# A helical minibinder on the strands and loops of dUTP diphosphatase

An isoleucine stands out from a surface strand of dUTP diphosphatase, offering its branched hydrocarbon side chain to any protein that docks there. Valines and a proline extend this nonpolar patch, and charged residues, many of them acidic, surround it. The enzyme, here from a bacterium of the Terrabacteria group, hydrolyses dUTP to dUMP and pyrophosphate.

Target sequence: MREKIEVYVERCRDDVILPTYANKYDAGMDIRSCVDITIKPNETVIVPTGLKFAIPEGYEIQVRPRSGLSYKTPLRISNAPGTIDAGYRDEVGIIVTNISQTETIEIKKNDRIAQIVLQRVPEIVFREVDDVSKIGFNRGGGFGSTGKE

The binder is a 93-residue miniprotein that meets this surface mainly with its third and fourth helices.

Starting binder sequence: RRYFSPAERAALLRRFEREHPRYAPLAARFRRAFAAADRLGEPSVLTFGQYAARRLISFLRRGLRGGPRERRGIRMLELYARTFERNIERAAQ

This is the structural model for those sequences.
């Protein structure tokens, strides 16, 4: 059973649909456009979601493509995975690119255009050394049964 | 849930021009887009205009003056302006 983390969410309009997990073990929630939007061939645009998040420190929300949408359409998430930092309080917009040379993409209000995934973000503290091959086991391209370093 | 009237949007754009004068063409671009959206009256275009206004005020509240952070915020506003224009074009067909 996975840990549950509270994320505060604000709808910018009453008719915005909150993301939910569709299935019990889904890693992500689908997230929707809150407007109709048109994307010409080879253009990049921003799709507003009508949502703001207050993400707790130590976490981020990643914006990732939906696999079916990526397979079936020329719609791509331009900066995938997009990062929503713990300190970000503005409306979430999803930057998308139409990679078709010829077709216009029409997104309708409430279309599920991406997914969001909550991720732990530990802080790196570097320990500089002269030779990393002396730290722990040298994996040499092979893996044992543990994730040692 | 703030609604931005035409007068409020005009005031935001005047403030933008004062605080970021070298990007005055972007303010003019938004001014034209807001006017076109109001003429069309199409709900998704009007809704996007409200999001654009909220993005403008959020940018202005950061108080940026020059440098890479200002340039980054301007590039994001340009993306909103382009998106707004595309939806206006769609709605006008």
């Amino acid at each position: 059973m996975r840990e549950k983390i509270e994320v505060y969410v604000e709808r910018c309009r009453d008719d915005v649909i909150l993301p939910t997990y569709a299935n019990k073990y889904d890693a992500g929630m689908d997230i929707r456009s809150c407007v109709d939007i048109t994307i010409k061939p080879n253009e990049t645009v921003i799709v507003p979601t009508g949502l703001k998040f207050a993400i707790p420190e130590g976490y981020e929300i990643q914006v990732r493509p939906r696999s079916g949408l990526s397979y079936k359409t020329p719609l791509r998430i331009s900066n995938a995975p997009g990062t929503i930092d713990a300190g970000y309080r503005d409306e979430v917009g999803i930057i998308v690119t139409n990679i078709s040379q010829t077709e216009t993409i029409e997104i309708k209000k409430n279309d599920r255009i991406a997914q969001i995934v909550l991720q732990r973000v530990p802080e790196i503290v570097f320990r500089e050394v002269d030779d990393v091959s002396k730290i722990g086991f040298n994996r040499g391209g092979g893996f044992g049964s543990t994730g040692k370093e | 849930r703030r609604y931005f009237s035409p007068a409020e949007r005009a005031a935001l754009l005047r403030r933008f021009e004062r605080e970021h004068p070298r990007y005055a063409p972007l303010a003019a671009r938004f001014r034209r887009a807001f006017a076109a959206a109001d003429r069309l009256g199409e709900p998704s275009v009007l809704t996007f205009g409200q999001y654009a206004a909220r993005r403008l005020i959020s940018f202005l509240r950061r108080g940026l003056r020059g440098g890479p952070r200002e340039r980054r915020g301007i590039r994001m506003l340009e993306l909103y302006a382009r998106t707004f224009e595309r939806n206006i074009e769609r709605a006008a067909q």

All structures and binding changes described here are computed predictions of each variant's interface, and none is measured. Each variant carries one mutation in the parent, meaning the best binder up to that point.

## Helix 3 beside the target's Arg13

The thing to know about T47D is that it weakens the predicted interaction with the target. In the parent, Thr47 on helix 3 rests against the target's Arg13 and Val35. Aspartate stays against the arginine and forms a salt bridge with it, but gives up the valine, and the binder's nearby Ser44 loses its hold on the target's Asp36. A new salt bridge also appears between binder Arg90 and target Glu106. The added charge pairs apparently fail to repay the loss of close fit, and Thr47 is kept.

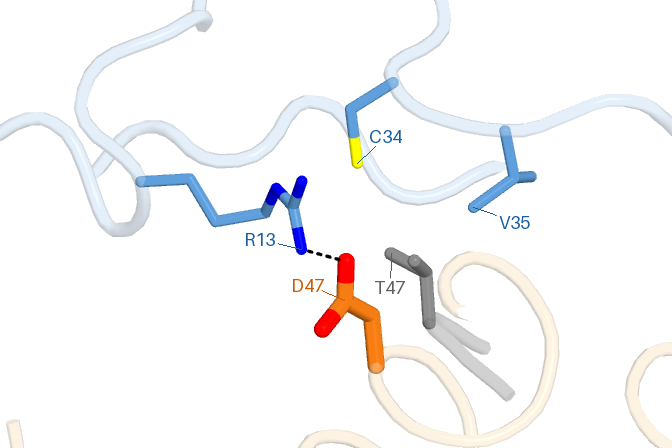
T47D beside the target's Arg13, Cys34 and Val35, with the old side chain in gray, the new one in orange and target residues in blue. Dashes in these pictures mark polar contacts in a single prediction; a bond that most other predictions lack is treated as absent in the text.

## Helix 4 over the target's strands

The L79Q variant is predicted to bind the target far worse. The binder's Leu79 lies on strand residues Thr44, Val45, Ile46 and Ile95 of the target, a largely nonpolar surface. With glutamine in its place, the binder cannot be placed on the target with confidence. A likely reason is that an amide must shed water to enter this patch and finds little there to hydrogen-bond with.

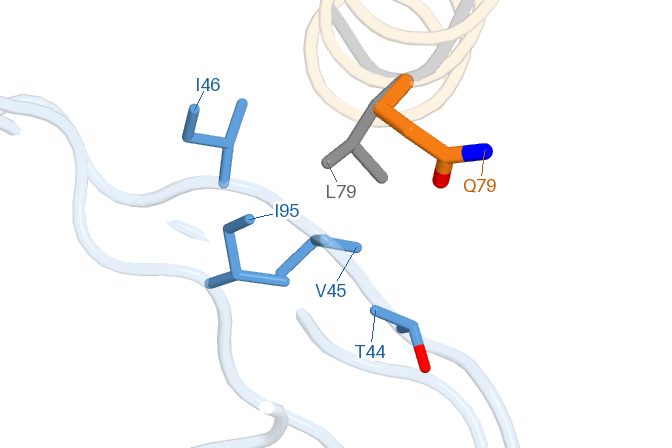
L79Q laid onto the parent's pose, with the target's Thr44, Val45, Ile46 and Ile95.

The L79A form of the binder is expected to grip the target much less tightly. Alanine is nonpolar and well suited to a helix, yet no reliable binding arrangement emerges. Its methyl group presumably falls short of the surface that leucine covers between the target's Thr44 and Ile95, which suggests that the position needs bulk as well as hydrophobicity.

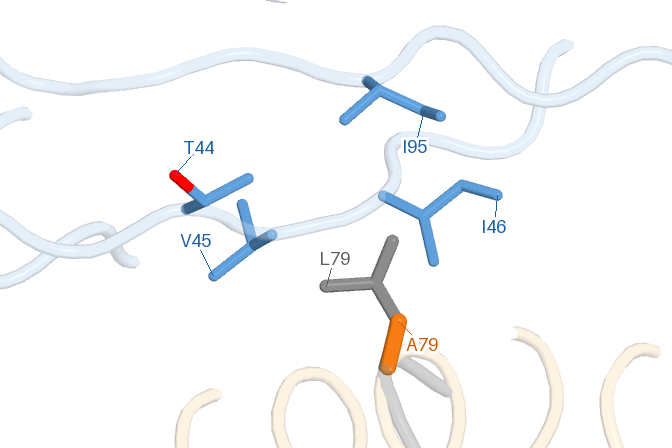
L79A superposed on the parent's pose, next to target residues Thr44, Val45, Ile46 and Ile95.

As far as predicted binding goes, L79N is strongly detrimental. Asparagine branches at the same point as leucine and roughly shares its outline, but it would present polar atoms to the target's Val45, Ile46 and Ile95. The docking again becomes uncertain. Taken together, these substitutions point to a need for a sizeable hydrocarbon side chain, and Leu79 stays.

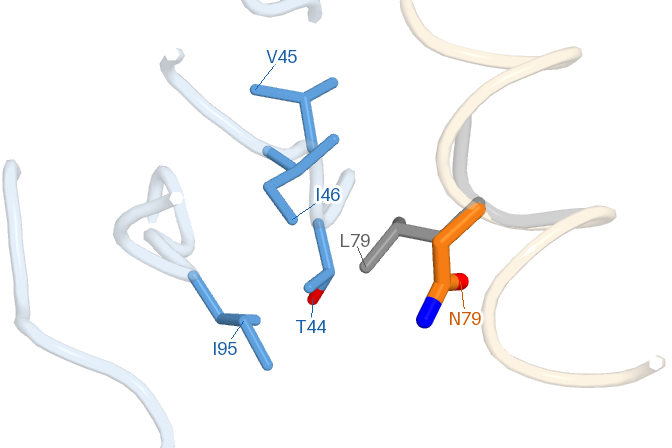
L79N placed in the parent's pose, with the target's Thr44, Val45, Ile46 and Ile95 around it.

## Helix 3 along the target's Val35 and Pro48

With S44T in place, the binder plausibly binds far worse, according to the prediction. Its Ser44 fits against the target's loop residues Val35 and Asp36 and hydrogen-bonds to the Asp36 backbone. Threonine retains the hydroxyl, but the variant has no dependable pose in which to examine it. The extra methyl group may crowd a spot where helix and loop come very close. The parent keeps its serine.

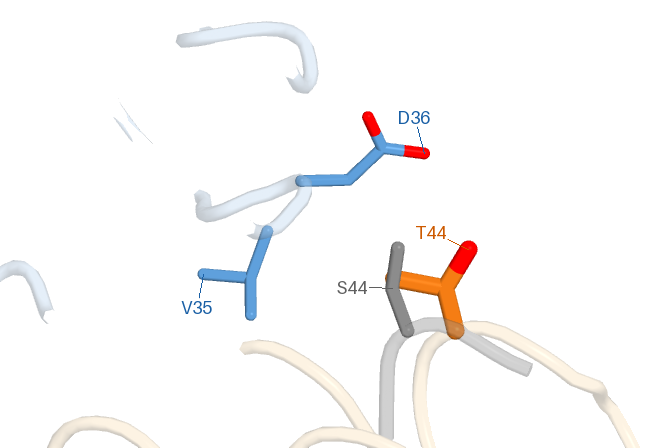
S44T with the target's Val35 and Asp36.

For F48V, computed affinity is diminished relative to the parent. The ring of binder Phe48 reaches the target's Ile46 and Pro48, whereas the shorter valine touches Val35 instead. The binder's Ser44 also lets go of target Asp36, although helix 4 picks up contacts, including a salt bridge from Arg90 to that aspartate. Nonpolar character without the ring's reach seems insufficient, and the mutation is dropped.

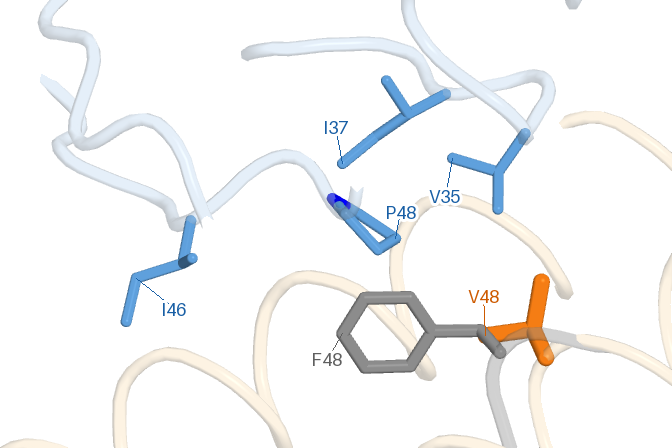
F48V among target residues Val35, Ile37, Ile46 and Pro48.

The main point about Y51F is that it strengthens the modelled interaction. The binder's Tyr51 lies against Pro48 and Glu91 of the target. Phenylalanine preserves those contacts and also reaches the target's Ile46, while binder Arg55 gains a hydrogen bond to target Tyr88. Without its hydroxyl, the ring can probably settle further onto the nonpolar patch. Y51F is carried forward into the new parent.

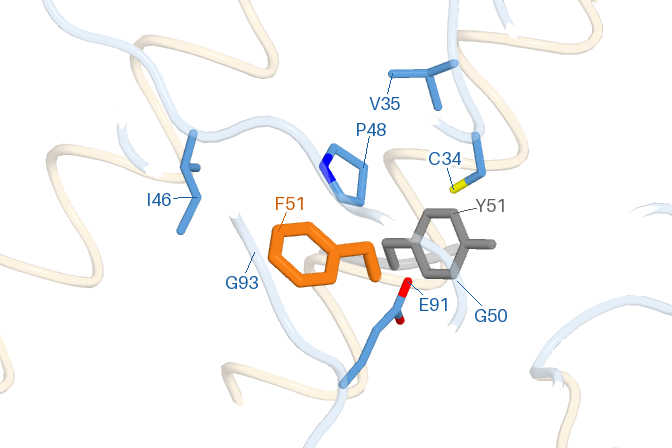
Y51F with nearby target residues, including Ile46, Pro48, Glu91 and Gly93.

The T47F variant binds the target far worse in the prediction. In the current parent, Thr47 hydrogen-bonds to the target's Arg13 as well as touching it and Val35. Phenylalanine spreads further, onto target Cys34 and Pro48, but cannot make that bond, and binder Ser44 no longer packs against target Asp36. A broader footprint need not be a better fit: the ring may be too large to let the helix sit as before. Thr47 remains.

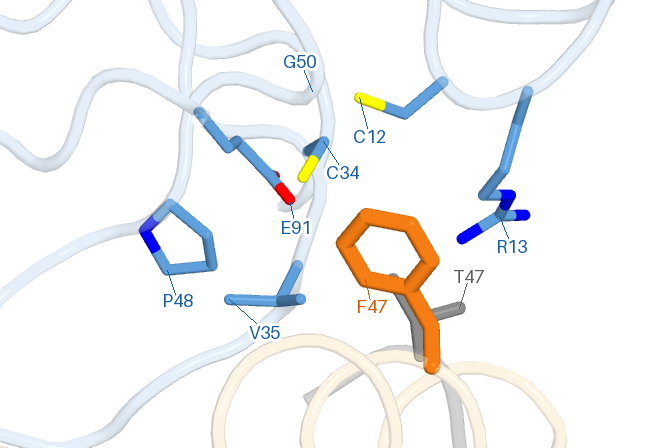
T47F with target residues including Arg13, Cys34, Val35 and Pro48.

## The target's acidic loops and the binder's amino terminus

The R55E form is predicted to grip the target about as tightly as the parent. On helix 3, Arg55 forms a salt bridge with the target's Asp90 and a hydrogen bond with its Tyr88. Glutamate forfeits both and brings a negative charge near Asp90. These contacts do not explain the unchanged outcome, though charge pairs exposed to water often contribute little. The mutation is not adopted.

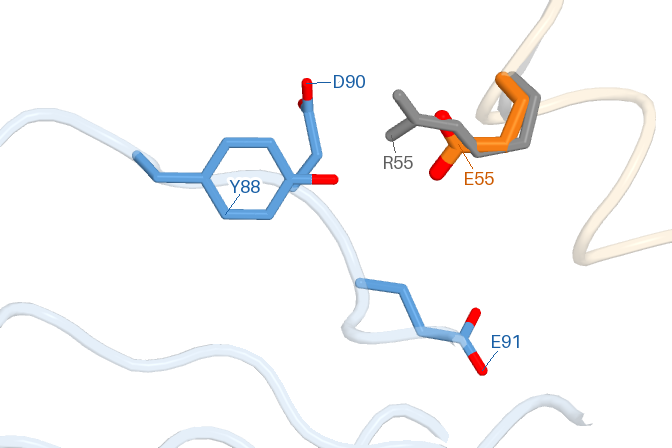
R55E beside the target's Tyr88, Asp90 and Glu91.

For computed binding, S44H is severely detrimental. Histidine keeps serine's contacts with the target's Val35 and Asp36, including the backbone hydrogen bond, and extends to its Lys109. Binder Arg90 also gains a salt bridge to target Glu106. Nothing in these contacts accounts for the loss. Since both threonine and histidine are larger than serine, limited space is a reasonable inference, and Ser44 is retained.

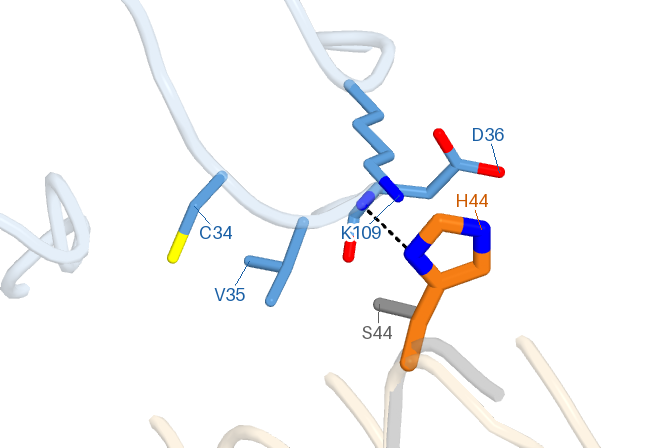
S44H with target residues Cys34, Val35, Asp36 and Lys109.

With R1Y in place, the binder is expected to bind far worse. Its Arg1, in the amino-terminal loop, forms a salt bridge with the target's Asp14 and lies along Cys12 and Arg13. It also hydrogen-bonds to the backbone of target Arg11, despite their like charges. The tyrosine variant yields no trustworthy complex. Loss of the positive charge facing Asp14 may contribute, although chain ends are often mobile and their modelled contacts deserve caution. Arg1 stays.

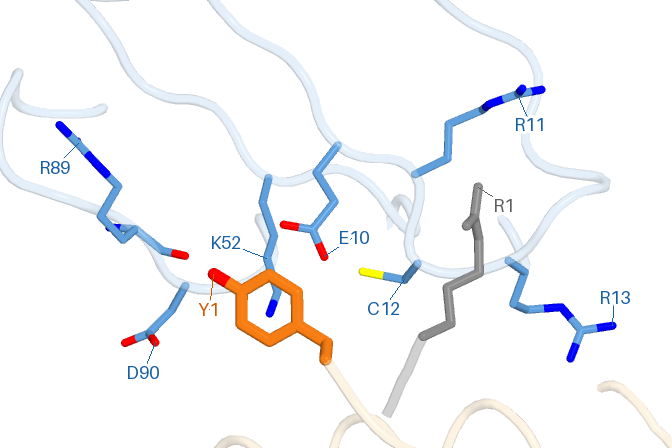
R1Y laid onto the parent's pose, with target residues including Glu10, Arg11, Cys12 and Arg13.

For R55K, predicted affinity is improved over the parent. Lysine keeps the hydrogen bond to the target's Tyr88 and, in this model, exchanges arginine's packing and salt bridge with Asp90 for a hydrogen bond to the backbone of Glu91. Its compact ammonium group may simply fit this loop better. That reading agrees with the glutamate variant, which suggests that arginine's contacts bring little net benefit. R55K joins Y51F in the parent.

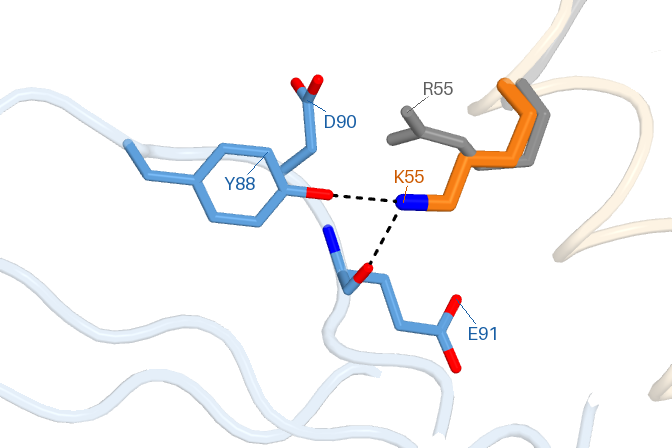
R55K next to Tyr88, Asp90 and Glu91 of the target.

## The middle of helix 3

The essential point about F51K is that it greatly weakens the predicted interaction. The binder's Phe51 now covers the target's Ile46, Pro48, Glu91 and Gly93. Lysine could in principle pair with that glutamate, but no well-defined docking is found. A flexible, charged chain is probably a poor substitute for a flat ring over isoleucine and proline, and the parent is unchanged.

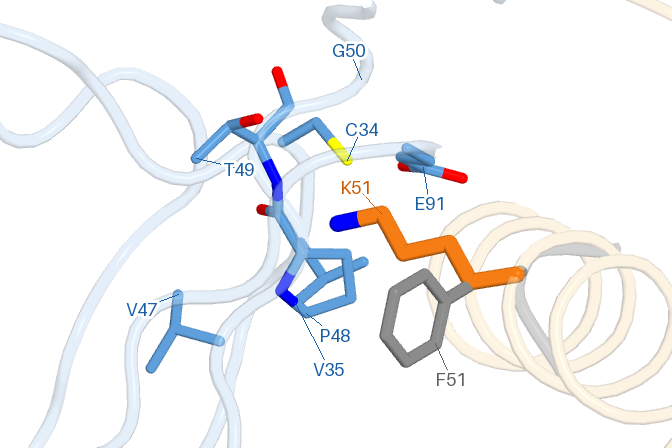
F51K superposed on the parent's pose, with target residues including Val35, Pro48 and Glu91.

The T47D variant, made this time from the parent carrying Y51F and R55K, is computed to bind far worse. Aspartate again forms a salt bridge with the target's Arg13, at the price of threonine's hydrogen bond to that residue and its contact with Val35. Binder Arg1 also loses its salt bridge to target Asp14. In neither background does matching the arginine's charge appear to replace what threonine offers, so Thr47 is kept.

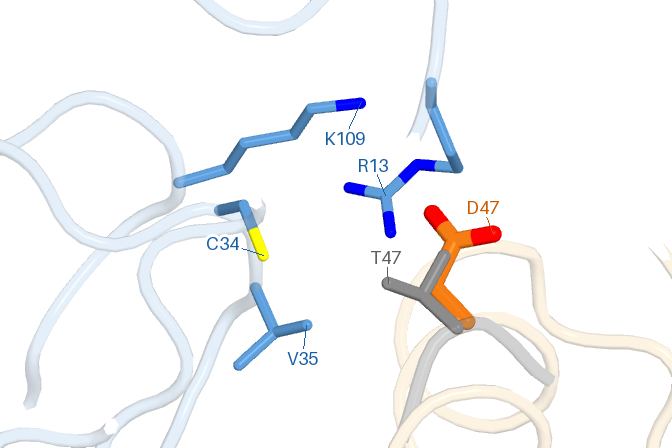
T47D with the target's Arg13, Cys34, Val35 and Lys109.

The F51R form is predicted to hold the target much less tightly. Arginine has a planar end that can stack somewhat like a ring, yet the binder's position becomes uncertain once phenylalanine is taken off the target's Ile46 and Pro48. Phenylalanine outperforms tyrosine here, and both positively charged residues fare badly, consistent with a preference for a nonpolar ring. Phe51 stays.

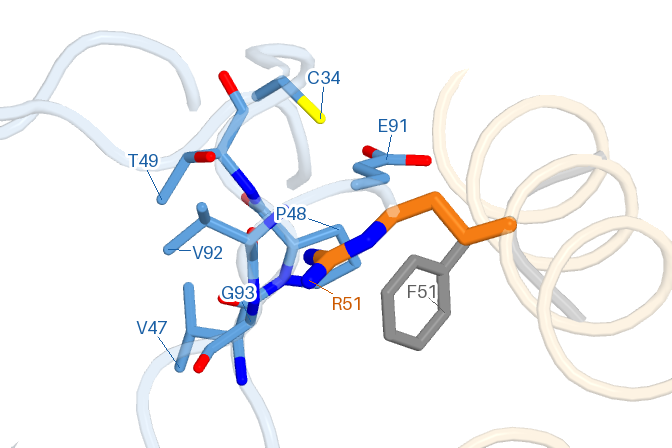
F51R placed in the parent's pose, near target residues including Pro48, Glu91, Val92 and Gly93.

## Helix 4 beside the target's Ile37

As far as modelled binding goes, N87V is beneficial. The parent's Asn87 only grazes the target's Asp36 and Ile37, whereas valine sits against Ile37. Other helix 4 residues gain contacts as well: Arg82 meets target Glu43, Arg86 meets target Ile37, and Arg90 forms a salt bridge with target Glu106. Facing the isoleucine with hydrocarbon in place of an amide may help seat this whole stretch of helix. N87V is carried forward with Y51F and R55K.

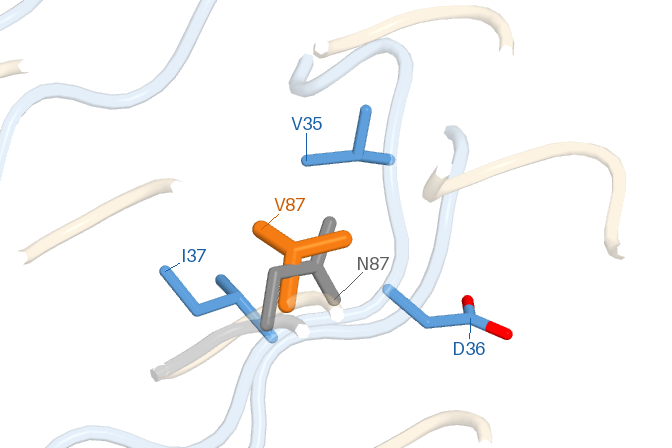
N87V beside target residues Val35, Asp36 and Ile37.

## The hydroxyl groups of helix 3

With T47I in place, the prediction is that the binder plausibly binds worse. Isoleucine branches like threonine and preserves the contacts with the target's Arg13 and Val35, but it lacks the hydroxyl that bonds to the arginine. That bond is the likeliest source of the difference. The loss is milder than that seen with phenylalanine in an earlier parent, as might be expected from a closer match in shape. Thr47 is retained.

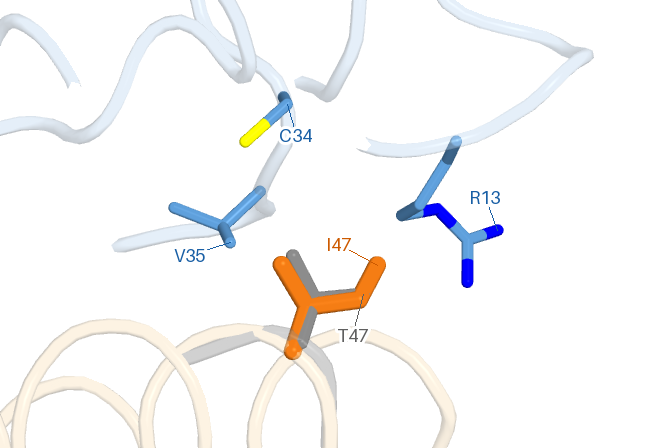
T47I with Arg13, Cys34 and Val35 of the target.

For S58H, expected affinity falls below that of the parent. The binder's Ser58 hydrogen-bonds to the target's Asp90, while histidine merely brushes it. An imidazole can donate a hydrogen bond too, but the larger side chain probably cannot position its donor where serine holds its hydroxyl. The mutation is not kept.

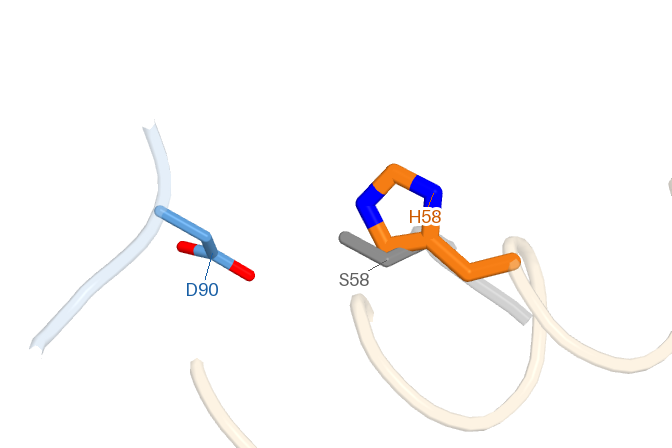
S58H beside the target's Asp90.

## The interface as a whole

The best design overall carries Y51F, R55K and N87V. It is predicted to bind far better than the starting binder, and its interface is modelled with confidence.

Final binder sequence: RRYFSPAERAALLRRFEREHPRYAPLAARFRRAFAAADRLGEPSVLTFGQFAARKLISFLRRGLRGGPRERRGIRMLELYARTFERVIERAAQ

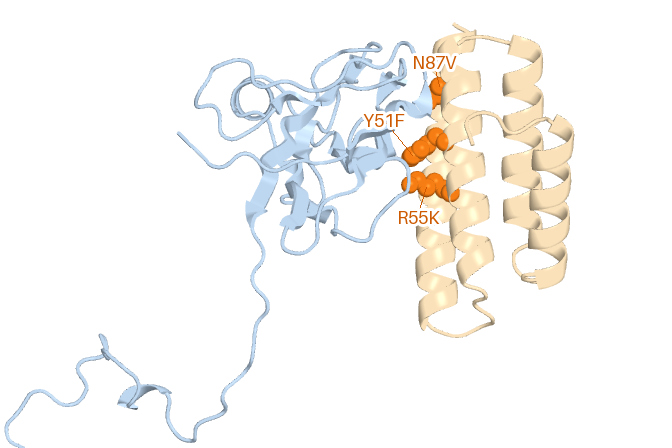
The final complex, with the target in pale blue, the binder in pale orange and the side chains that differ from the start as orange spheres.

The predictions favor a binder that covers the target's exposed strands with nonpolar side chains of sufficient reach. Binder position 79 calls for a leucine-like residue over the target's Val45, Ile46 and Ile95. Positions 48 and 51 do best with phenylalanine around its Pro48, and position 87 with valine against its Ile37. Binder Tyr80 and Thr83 also cover target Ile46, and Arg82, Arg86, Glu89 and Arg90 form salt bridges alongside, though no variant tests these residues.

Around this center, the predictions favor small hydroxyl residues on the binder: Ser44 against the backbone of target Asp36, Thr47 between target Arg13 and Val35, and Ser58 at target Asp90. Lysine is preferred at position 55, where in the final model it bonds to the target's Tyr88 and Glu91 backbone and also pairs with Asp90. Arginine is favored over tyrosine at position 1, even though it is absent from the final modelled interface.

The changes to avoid, on these predictions, are polar or shortened side chains at binder position 79, a shortened one at 48, positive charge at 51, and added bulk at 44, 47 or 58. The same goes for aspartate at 47, which gains a salt bridge but gives up threonine's close fit.